Mutating a nanobody against emfourin

The target is emfourin, a protealysin inhibitor from Aureibaculum.

Target sequence: MFYNIHISGGFANIQREYEGKLDIDIQQKENLKKVLNNPNLVNENKNLTDAFVYDVKLNIDGKIYGATFNESTIPQEIVNLVDEIEKSTT

Starting nanobody, numbered sequentially along the chain: QVQLQESGGGLVQAGGSLRLSCAASGRTSRIFTTGWFRQAPGKEREFVAAVARIGGATYNADSVKGRFTISRDNAKNTVSLQMNSLKPEDTAVYYCAASDISSYREEEYDYWGQGTQVTVSS

Modelled complex:
Amino acid sequence: MFYNIHISGGFANIQREYEGKLDIDIQQKENLKKVLNNPNLVNENKNLTDAFVYDVKLNIDGKIYGATFNESTIPQEIVNLVDEIEKSTT
Amino acid sequence: QVQLQESGGGLVQAGGSLRLSCAASGRTSRIFTTGWFRQAPGKEREFVAAVARIGGATYNADSVKGRFTISRDNAKNTVSLQMNSLKPEDTAVYYCAASDISSYREEEYDYWGQGTQVTVSS
């Protein structure tokens, strides 16, 4: 799987970009496709001015999946993916 | 639910240093920010510092900038506040707090520790 994930906002309006390739199993592929095609609709009372925004683009088996999330709408599957990517990068 | 436990408070002379620690337990998978607030007697609780989940981004209140350093300890799943060049006006109860969004606003923090006393003598 190829990924391009842009993270912006938060404290001091920082910008982070993760780009690369990650090998994932069939179950994780299906979970990621599902959450990128079915965005969460969440009614939040939180102030999101300083929250991070995630622009996610995945190439899974030659097909492009993409969505934009904030910290209140981001699926756990995407949070876990970003955590895994951060551990694997030097 | 998330539980937070502060440690490292105490009595110190002006110009001295202390290191506070905050241990998080429970369902921490959606915690995006951990930070410190403080409340002196007769004053409103104020923001001190926070560290974000993403890339370890940090923010310090202007009153402690250059003196306090917040950090995350990946090995112990803890957040620490290194307090240097302490002043009598830093005397307060220090609270660890956590939020499911990145924020320095108190109202966005859902989980709070019981607090640890820091006393700075002149």
């Amino acid at each position: 799987m190829f990924y391009n994930i842009h993270i912006s906002g938060g404290f001091a309006n920082i910008q982070r970009e993760y780009e690369g390739k990650l090998d994932i199993d069939i179950q994780q592929k299906e979970n990621l496709k599902k959450v990128l095609n079915n965005p969460n609709l969440v009614n939040e009372n939180k102030n999101l001015t300083d929250a991070f925004v995630y622009d996610v683009k995945l190439n899974i088996d030659g097909k492009i999946y993409g969505a934009t999330f904030n910290e209140s709408t981001i699926p756990q599957e995407i949070v876990n993916l970003v955590d895994e990517i951060e551990k694997s990068t030097t | 639910q998330v539980q937070l436990q502060e440690s490292g408070g105490g009595l110190v002379q002006a110009g001295g240093s202390l290191r506070l620690s905050c241990a998080a337990s429970g369902r921490t998978s959606r915690i995006f920010t951990t930070g410190w607030f403080r409340q002196a007697p007769g004053k409103e609780r104020e923001f001190v510092a926070a560290v974000a989940r993403i890339g370890g981004a940090t923010y310090n209140a202007d009153s402690v900038k250059g003196r306090f350093t917040i950090s995350r300890d990946n090995a112990k799943n803890t957040v620490s506040l290194q307090m240097n060049s302490l002043k009598p006006e830093d005397t307060a109860v220090y609270y660890c707090a956590a939020s499911d969004i990145s924020s320095y606003r108190e109202e966005e923090y859902d989980y709070w520790g019981q607090g640890t006393q820091v006393t700075v003598s002149s």

All structures and binding effects described here come from prediction, and none has been measured.

Round 1 makes Ser102→Ala in the binder's CDR3. The serine rests against target Phe52 and hydrogen-bonds to target Glu71 through both its backbone and its side chain. Under this mutation, predicted affinity falls sharply, so the starting design remains the reference, the best design so far and the basis of the next round. The variant has no reliable bound pose. Alanine lacks only the hydroxyl, which suggests that the side-chain hydrogen bond matters.

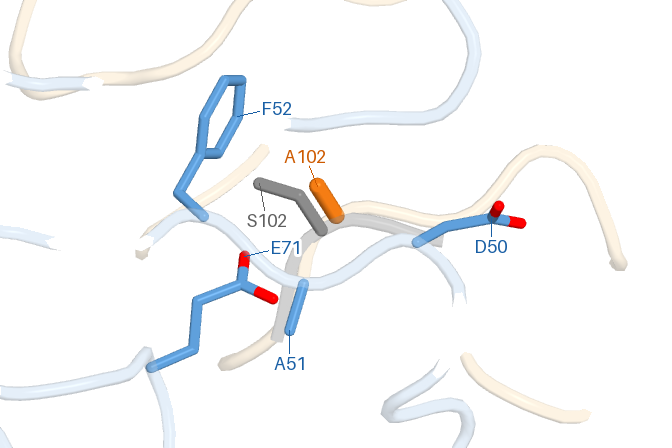
Ser102→Ala near target Asp50, Ala51, Phe52 and Glu71, with the old side chain gray, the new one orange and target residues blue. Dashes in these pictures mark polar contacts in a single prediction; the text follows the consensus of the predictions, so the two can differ.

Round 2 makes Arg53→Leu in CDR2, where the arginine forms a salt bridge with Asp83 on a target helix. In simulations of the complex, the variant is predicted to bind far less favorably than the reference. Its placement is uncertain, but leucine cannot pair with a carboxylate, and losing that pairing is a likely cost.

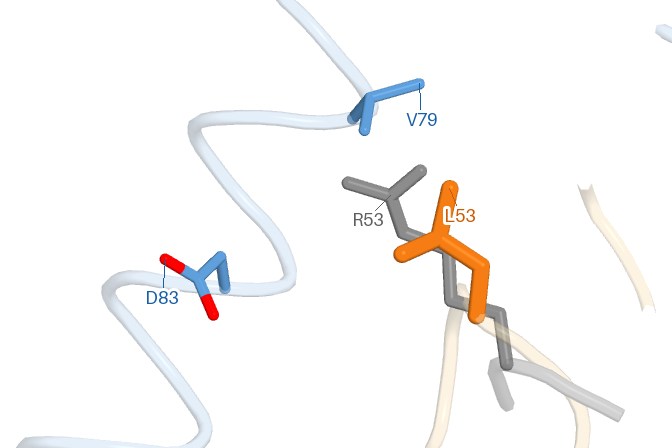
Arg53→Leu beside target Val79 and Asp83.

Round 3 makes Ala52→Asn in CDR2. The alanine packs against two target aromatics, Phe11 and Phe52. Predicted affinity after the change is reduced, and no dependable pose emerges. A larger, polar amide probably fits poorly where a methyl group lies against two rings.

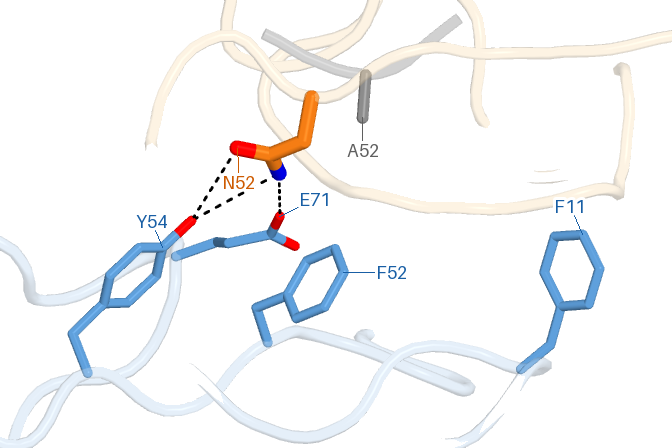
Ala52→Asn among target Phe11, Phe52, Tyr54 and Glu71.

Round 4 makes Tyr59→Asp in CDR2, replacing another residue that touches target Phe11. When it is introduced into the reference, modelled binding weakens. The new contacts cannot be read with confidence, though a short, charged side chain is presumably a poor substitute for a ring next to phenylalanine.

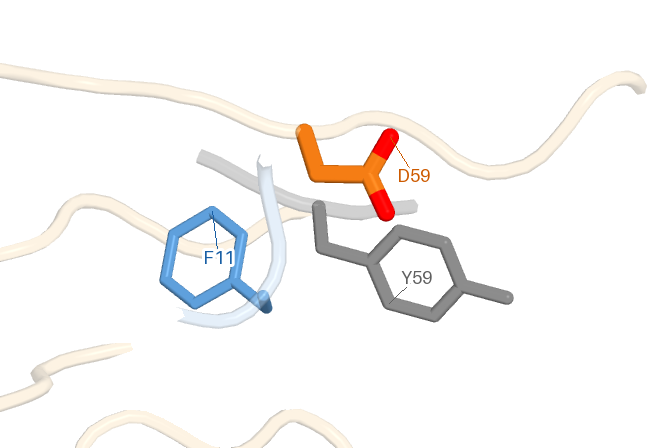
Tyr59→Asp beside target Phe11.

Round 5 makes Asp100→Trp in CDR3. The aspartate forms a salt bridge with Lys46 in a target loop. Predicted affinity goes down steeply, and the binder has no well-defined position. Tryptophan removes the charge and adds much bulk, and either could be responsible.

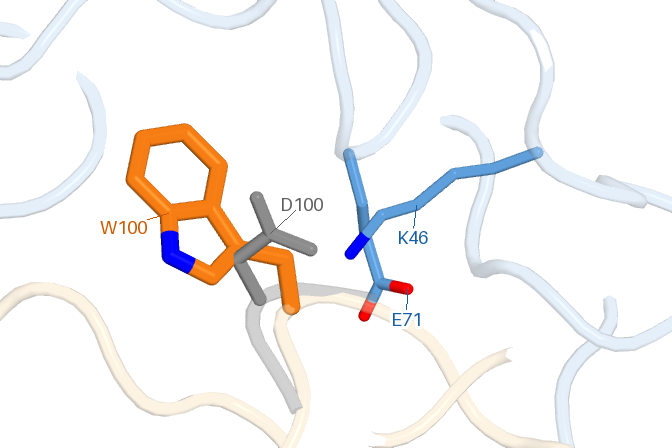
Asp100→Trp near target Lys46 and Glu71, with the variant laid onto the reference pose.

Round 6 makes Ser102→Arg, at the CDR3 serine that meets target Phe52 and Glu71. The variant is computed to bind much less favorably than the reference and lacks a trustworthy pose. Arginine could in principle pair with the glutamate, but may be too long for the space. Together with the alanine result, this suggests a need for a side chain that is both small and able to hydrogen-bond.

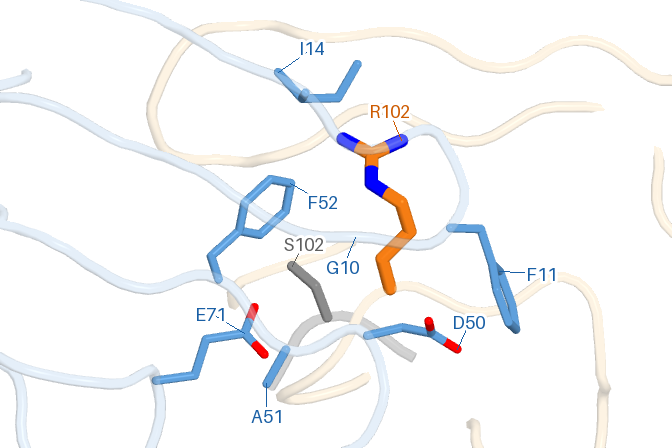
Ser102→Arg among target Phe11, Asp50, Phe52 and Glu71.

Round 7 makes Arg30→Lys in CDR1. The arginine hydrogen-bonds to the backbone of target Glu71 and Ile74 and also lies against Ile74. Expected affinity afterward is greatly reduced, with no reliable complex to inspect. Lysine keeps the charge, so the likely loss is the flat guanidinium group, which can donate hydrogen bonds to neighboring carbonyls at once.

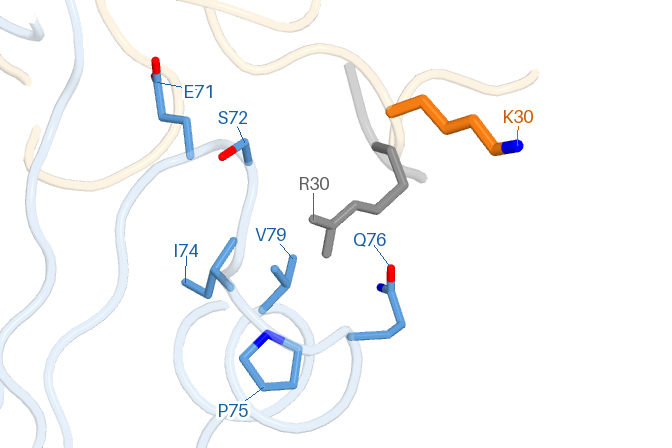
Arg30→Lys beside target Glu71, Ser72, Ile74 and Gln76.

Round 8 makes Phe32→Asn in CDR1, where the ring packs against target Glu71 and Val79. With this mutation in the reference, predicted binding is severely weakened and the pose becomes uncertain. Asparagine is smaller and polar, and probably cannot cover the same nonpolar surface.

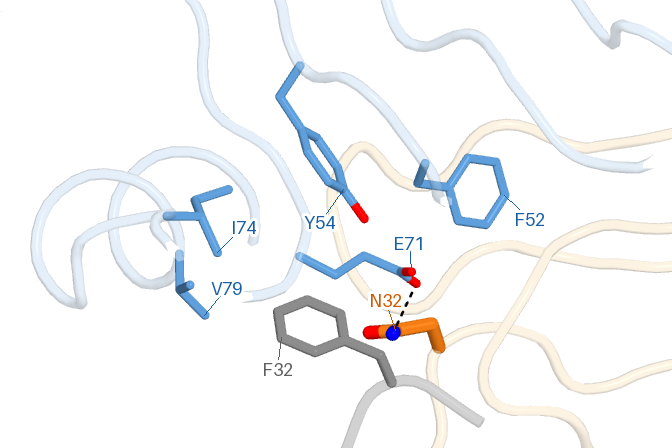
Phe32→Asn near target Tyr54, Glu71, Ile74 and Val79.

Round 9 makes Arg30→Met, at the CDR1 arginine that binds the backbone of target Glu71 and Ile74. Under this mutation, computed affinity drops a long way, and no confident placement results. Methionine offers a long chain for packing but no side-chain hydrogen-bond donor. Neither charge alone nor packing alone seems to replace the arginine.

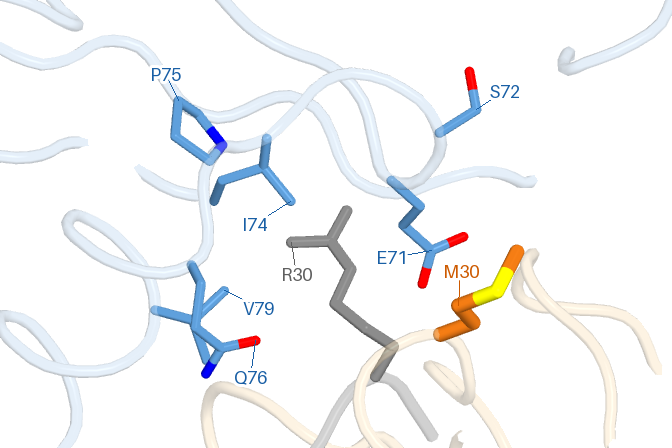
Arg30→Met beside target Glu71, Ile74, Pro75 and Gln76.

Round 10 makes Ala57→Phe in CDR2. The alanine only grazes target Phe11, Ile14 and Phe52. In simulation, the variant is predicted to bind far less favorably than the reference, without settling into a dependable pose. Light contact need not mean spare room, and the ring may crowd these neighbors or distort CDR2.

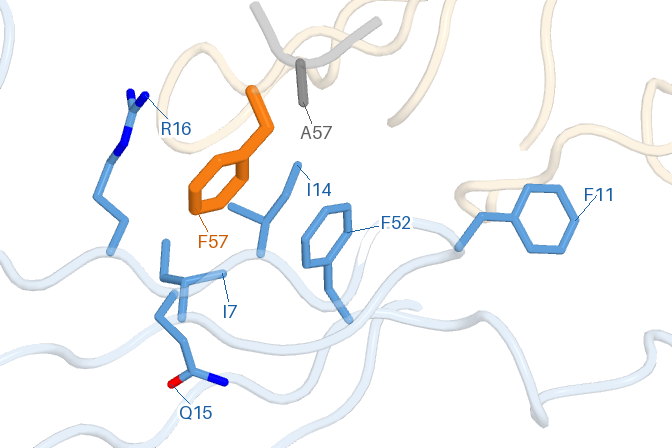
Ala57→Phe among target Phe11, Ile14, Arg16 and Phe52.

Round 11 makes Arg53→Lys, at the CDR2 partner of target Asp83. Predicted affinity after the swap is much lower, and the bound position is unclear. Since the positive charge survives, the salt bridge seems to depend on arginine's longer reach or its ability to engage both carboxylate oxygens.

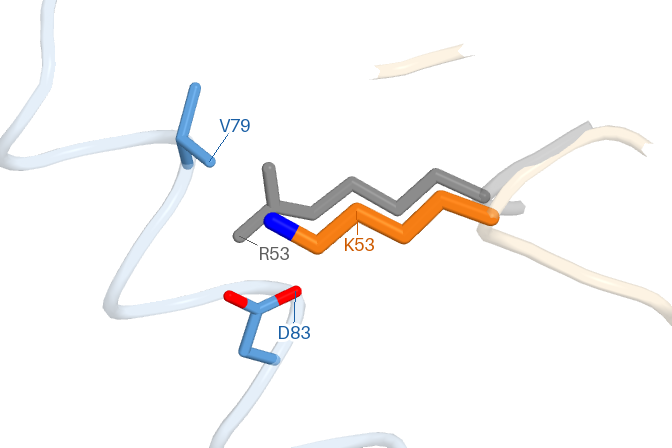
Arg53→Lys near target Val79 and Asp83, with the variant laid onto the reference pose.

Round 12 makes Arg53→Trp, at the same salt bridge to target Asp83. When tryptophan is introduced, modelled binding is greatly weakened, again with no reliable pose. Aliphatic, cationic and aromatic replacements all fare badly, pointing to a need for arginine's particular combination of shape and charge.

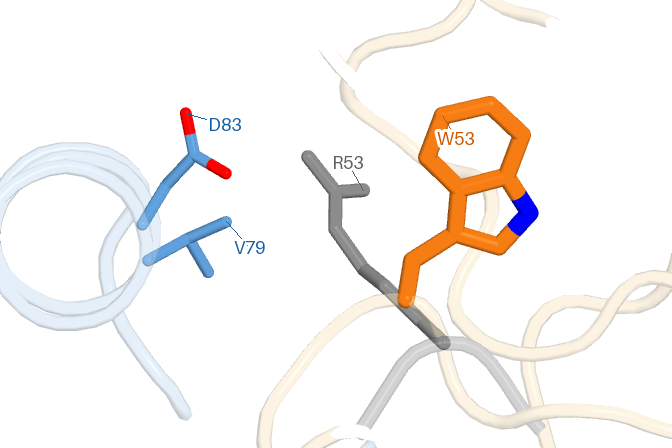
Arg53→Trp beside target Val79 and Asp83.

Round 13 makes Asp100→Tyr, at the CDR3 partner of target Lys46. Predicted affinity falls heavily, and the geometry of the complex is left in doubt. The salt bridge probably matters, but tyrosine and tryptophan are both large and neutral, so lost charge cannot be separated from added bulk.

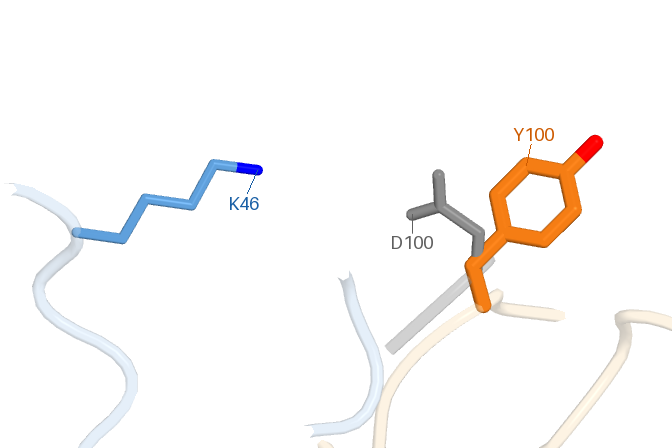
Asp100→Tyr beside target Lys46.

Round 14 makes Tyr104→Leu in CDR3, where the tyrosine packs against target Phe11. In simulations, the variant is predicted to bind more favorably than the reference, and it takes the reference's place. Leucine keeps the Phe11 contact, while the salt bridge between binder Arg105 and target Asp50 disappears. A compact hydrophobic side chain may suit this spot better, although the contacts alone do not explain the gain. That salt bridge appears dispensable.

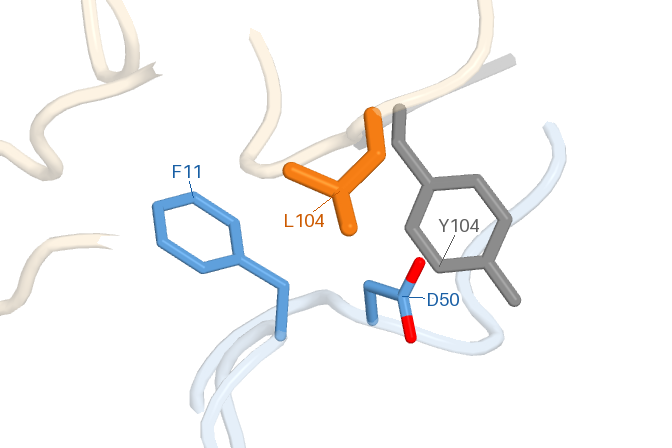
Tyr104→Leu near target Phe11 and Asp50.

Round 15 makes Gly55→Glu in CDR2, on the reference that now carries Leu104. The glycine's backbone hydrogen-bonds to target Arg16 and Glu86. Predicted affinity after this mutation is greatly improved, and the variant becomes the reference. Glutamate retains the same backbone bonds and makes no new salt bridge, so the contacts leave the gain unexplained. It might restrict a flexible loop or feel some attraction to Arg16, but both ideas are conjecture.

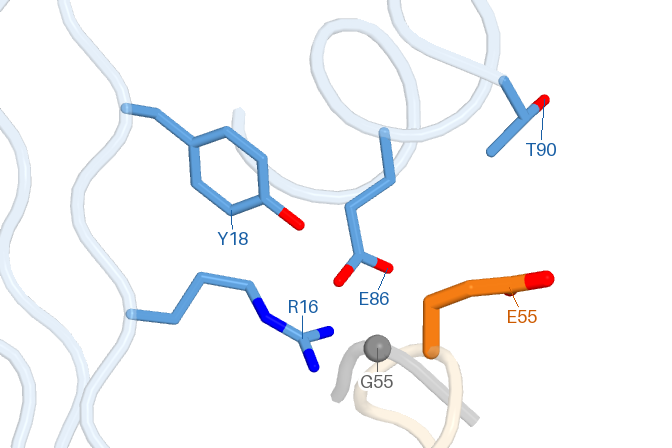
Gly55→Glu near target Arg16, Tyr18, Glu86 and Thr90.

Round 16 makes Ile54→Leu in CDR2. The isoleucine packs against Ile7, Phe52 and Tyr54 on the target's strands. When leucine is introduced, computed binding improves, and Leu54 joins Leu104 and Glu55 in the reference. It touches the same target residues. Elsewhere, binder Ala57 now packs against target Phe52, and binder Ile101 exchanges target Ala51 for Glu71 and Ser72. Moving the side chain's branch point outward may let the loops seat more comfortably.

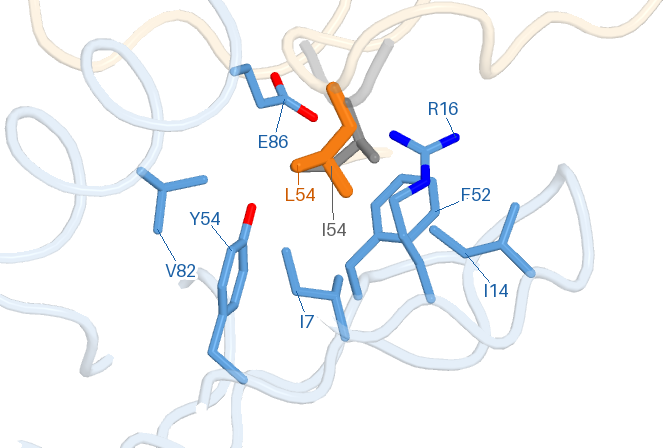
Ile54→Leu among target Ile7, Ile14, Phe52 and Tyr54.

Round 17 makes Arg30→Tyr in CDR1, where the arginine still bonds to the backbone of target Glu71 and Ile74 and packs against Ile74. Predicted affinity goes down, and the reference keeps its arginine. Tyrosine loses those contacts and merely brushes target Gln76, while binder Ile101 shifts from target Glu71 and Ser72 back to Ala51. As with lysine and methionine, the guanidinium's grip on the target backbone seems to be what is missing.

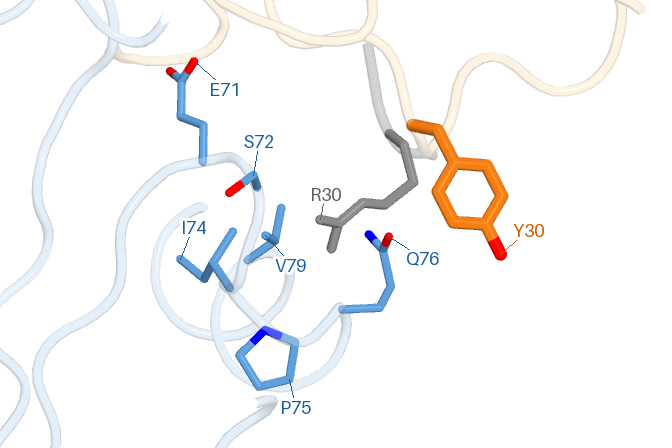
Arg30→Tyr beside target Glu71, Ile74 and Gln76.

Round 18 makes Thr33→Ser in CDR1, where the threonine touches target Phe11. The variant is expected to bind about as favorably as the reference, which stays unchanged. Serine still reaches Phe11, though binder Ala57 loses its packing against target Phe52. The threonine's methyl group apparently contributes little.

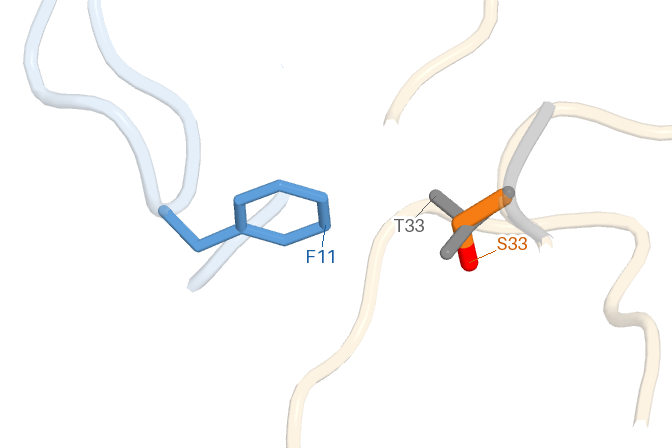
Thr33→Ser beside target Phe11.

Round 19 makes Phe32→Gly in CDR1. In the current reference, the ring packs against target Glu71, Ile74 and Val79. Expected affinity after the mutation is sharply reduced, and it is not kept. Glycine makes only faint contact with Glu71. Binder Ser29 loses a backbone hydrogen bond to target Gln76, and binder Arg30 loses its bond to the Glu71 backbone. Binder Leu54 trades target Tyr54 for Ile14, and binder Arg105 and Glu108 come to touch target Asn47 and Lys46, respectively. Read alongside the asparagine variant, this suggests that the ring both covers nonpolar surface and positions its neighbors.

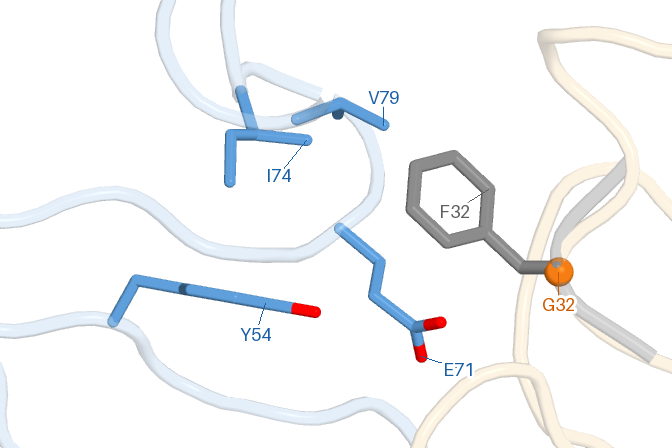
Phe32→Gly near target Tyr54, Glu71, Ile74 and Val79.

The best design overall carries Ile54→Leu/Gly55→Glu/Tyr104→Leu. It has a confidently modelled interface and is predicted to bind far more favorably than the starting nanobody.

Final sequence: QVQLQESGGGLVQAGGSLRLSCAASGRTSRIFTTGWFRQAPGKEREFVAAVARLEGATYNADSVKGRFTISRDNAKNTVSLQMNSLKPEDTAVYYCAASDISSLREEEYDYWGQGTQVTVSS

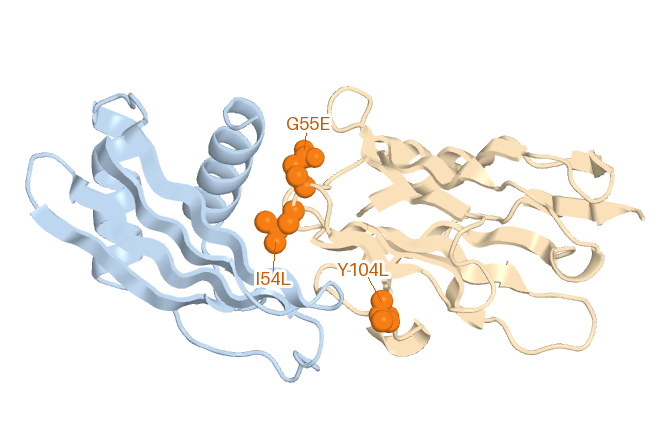
The whole final complex, with the target pale blue, the binder pale orange and side chains that differ from the start shown as orange spheres.

The predictions favor a binder that covers the target's nonpolar surface with closely fitted side chains. Around target Phe11 and Phe52, that means a small alanine at binder positions 52 and 57, tyrosine at 59, leucine at 104 and either threonine or serine at 33. Binder Leu54 suits the patch of target Ile7, Phe52 and Tyr54, and binder Phe32 supplies a ring against target Ile74 and Val79. Glutamate is favored over glycine at binder position 55 for reasons that remain unclear, even though its charge lies near target Glu86.

The polar contacts appear just as particular. The predictions favor binder Arg30 against the backbone of target Glu71 and Ile74, binder Arg53 opposite target Asp83, binder Asp100 opposite target Lys46, and the small hydroxyl of binder Ser102 at target Glu71. They disfavor replacing either arginine, even with lysine, altering Ser102, shrinking Phe32, adding bulk at binder positions 57 or 100, and putting asparagine at 52 or aspartate at 59 against the target's aromatic rings.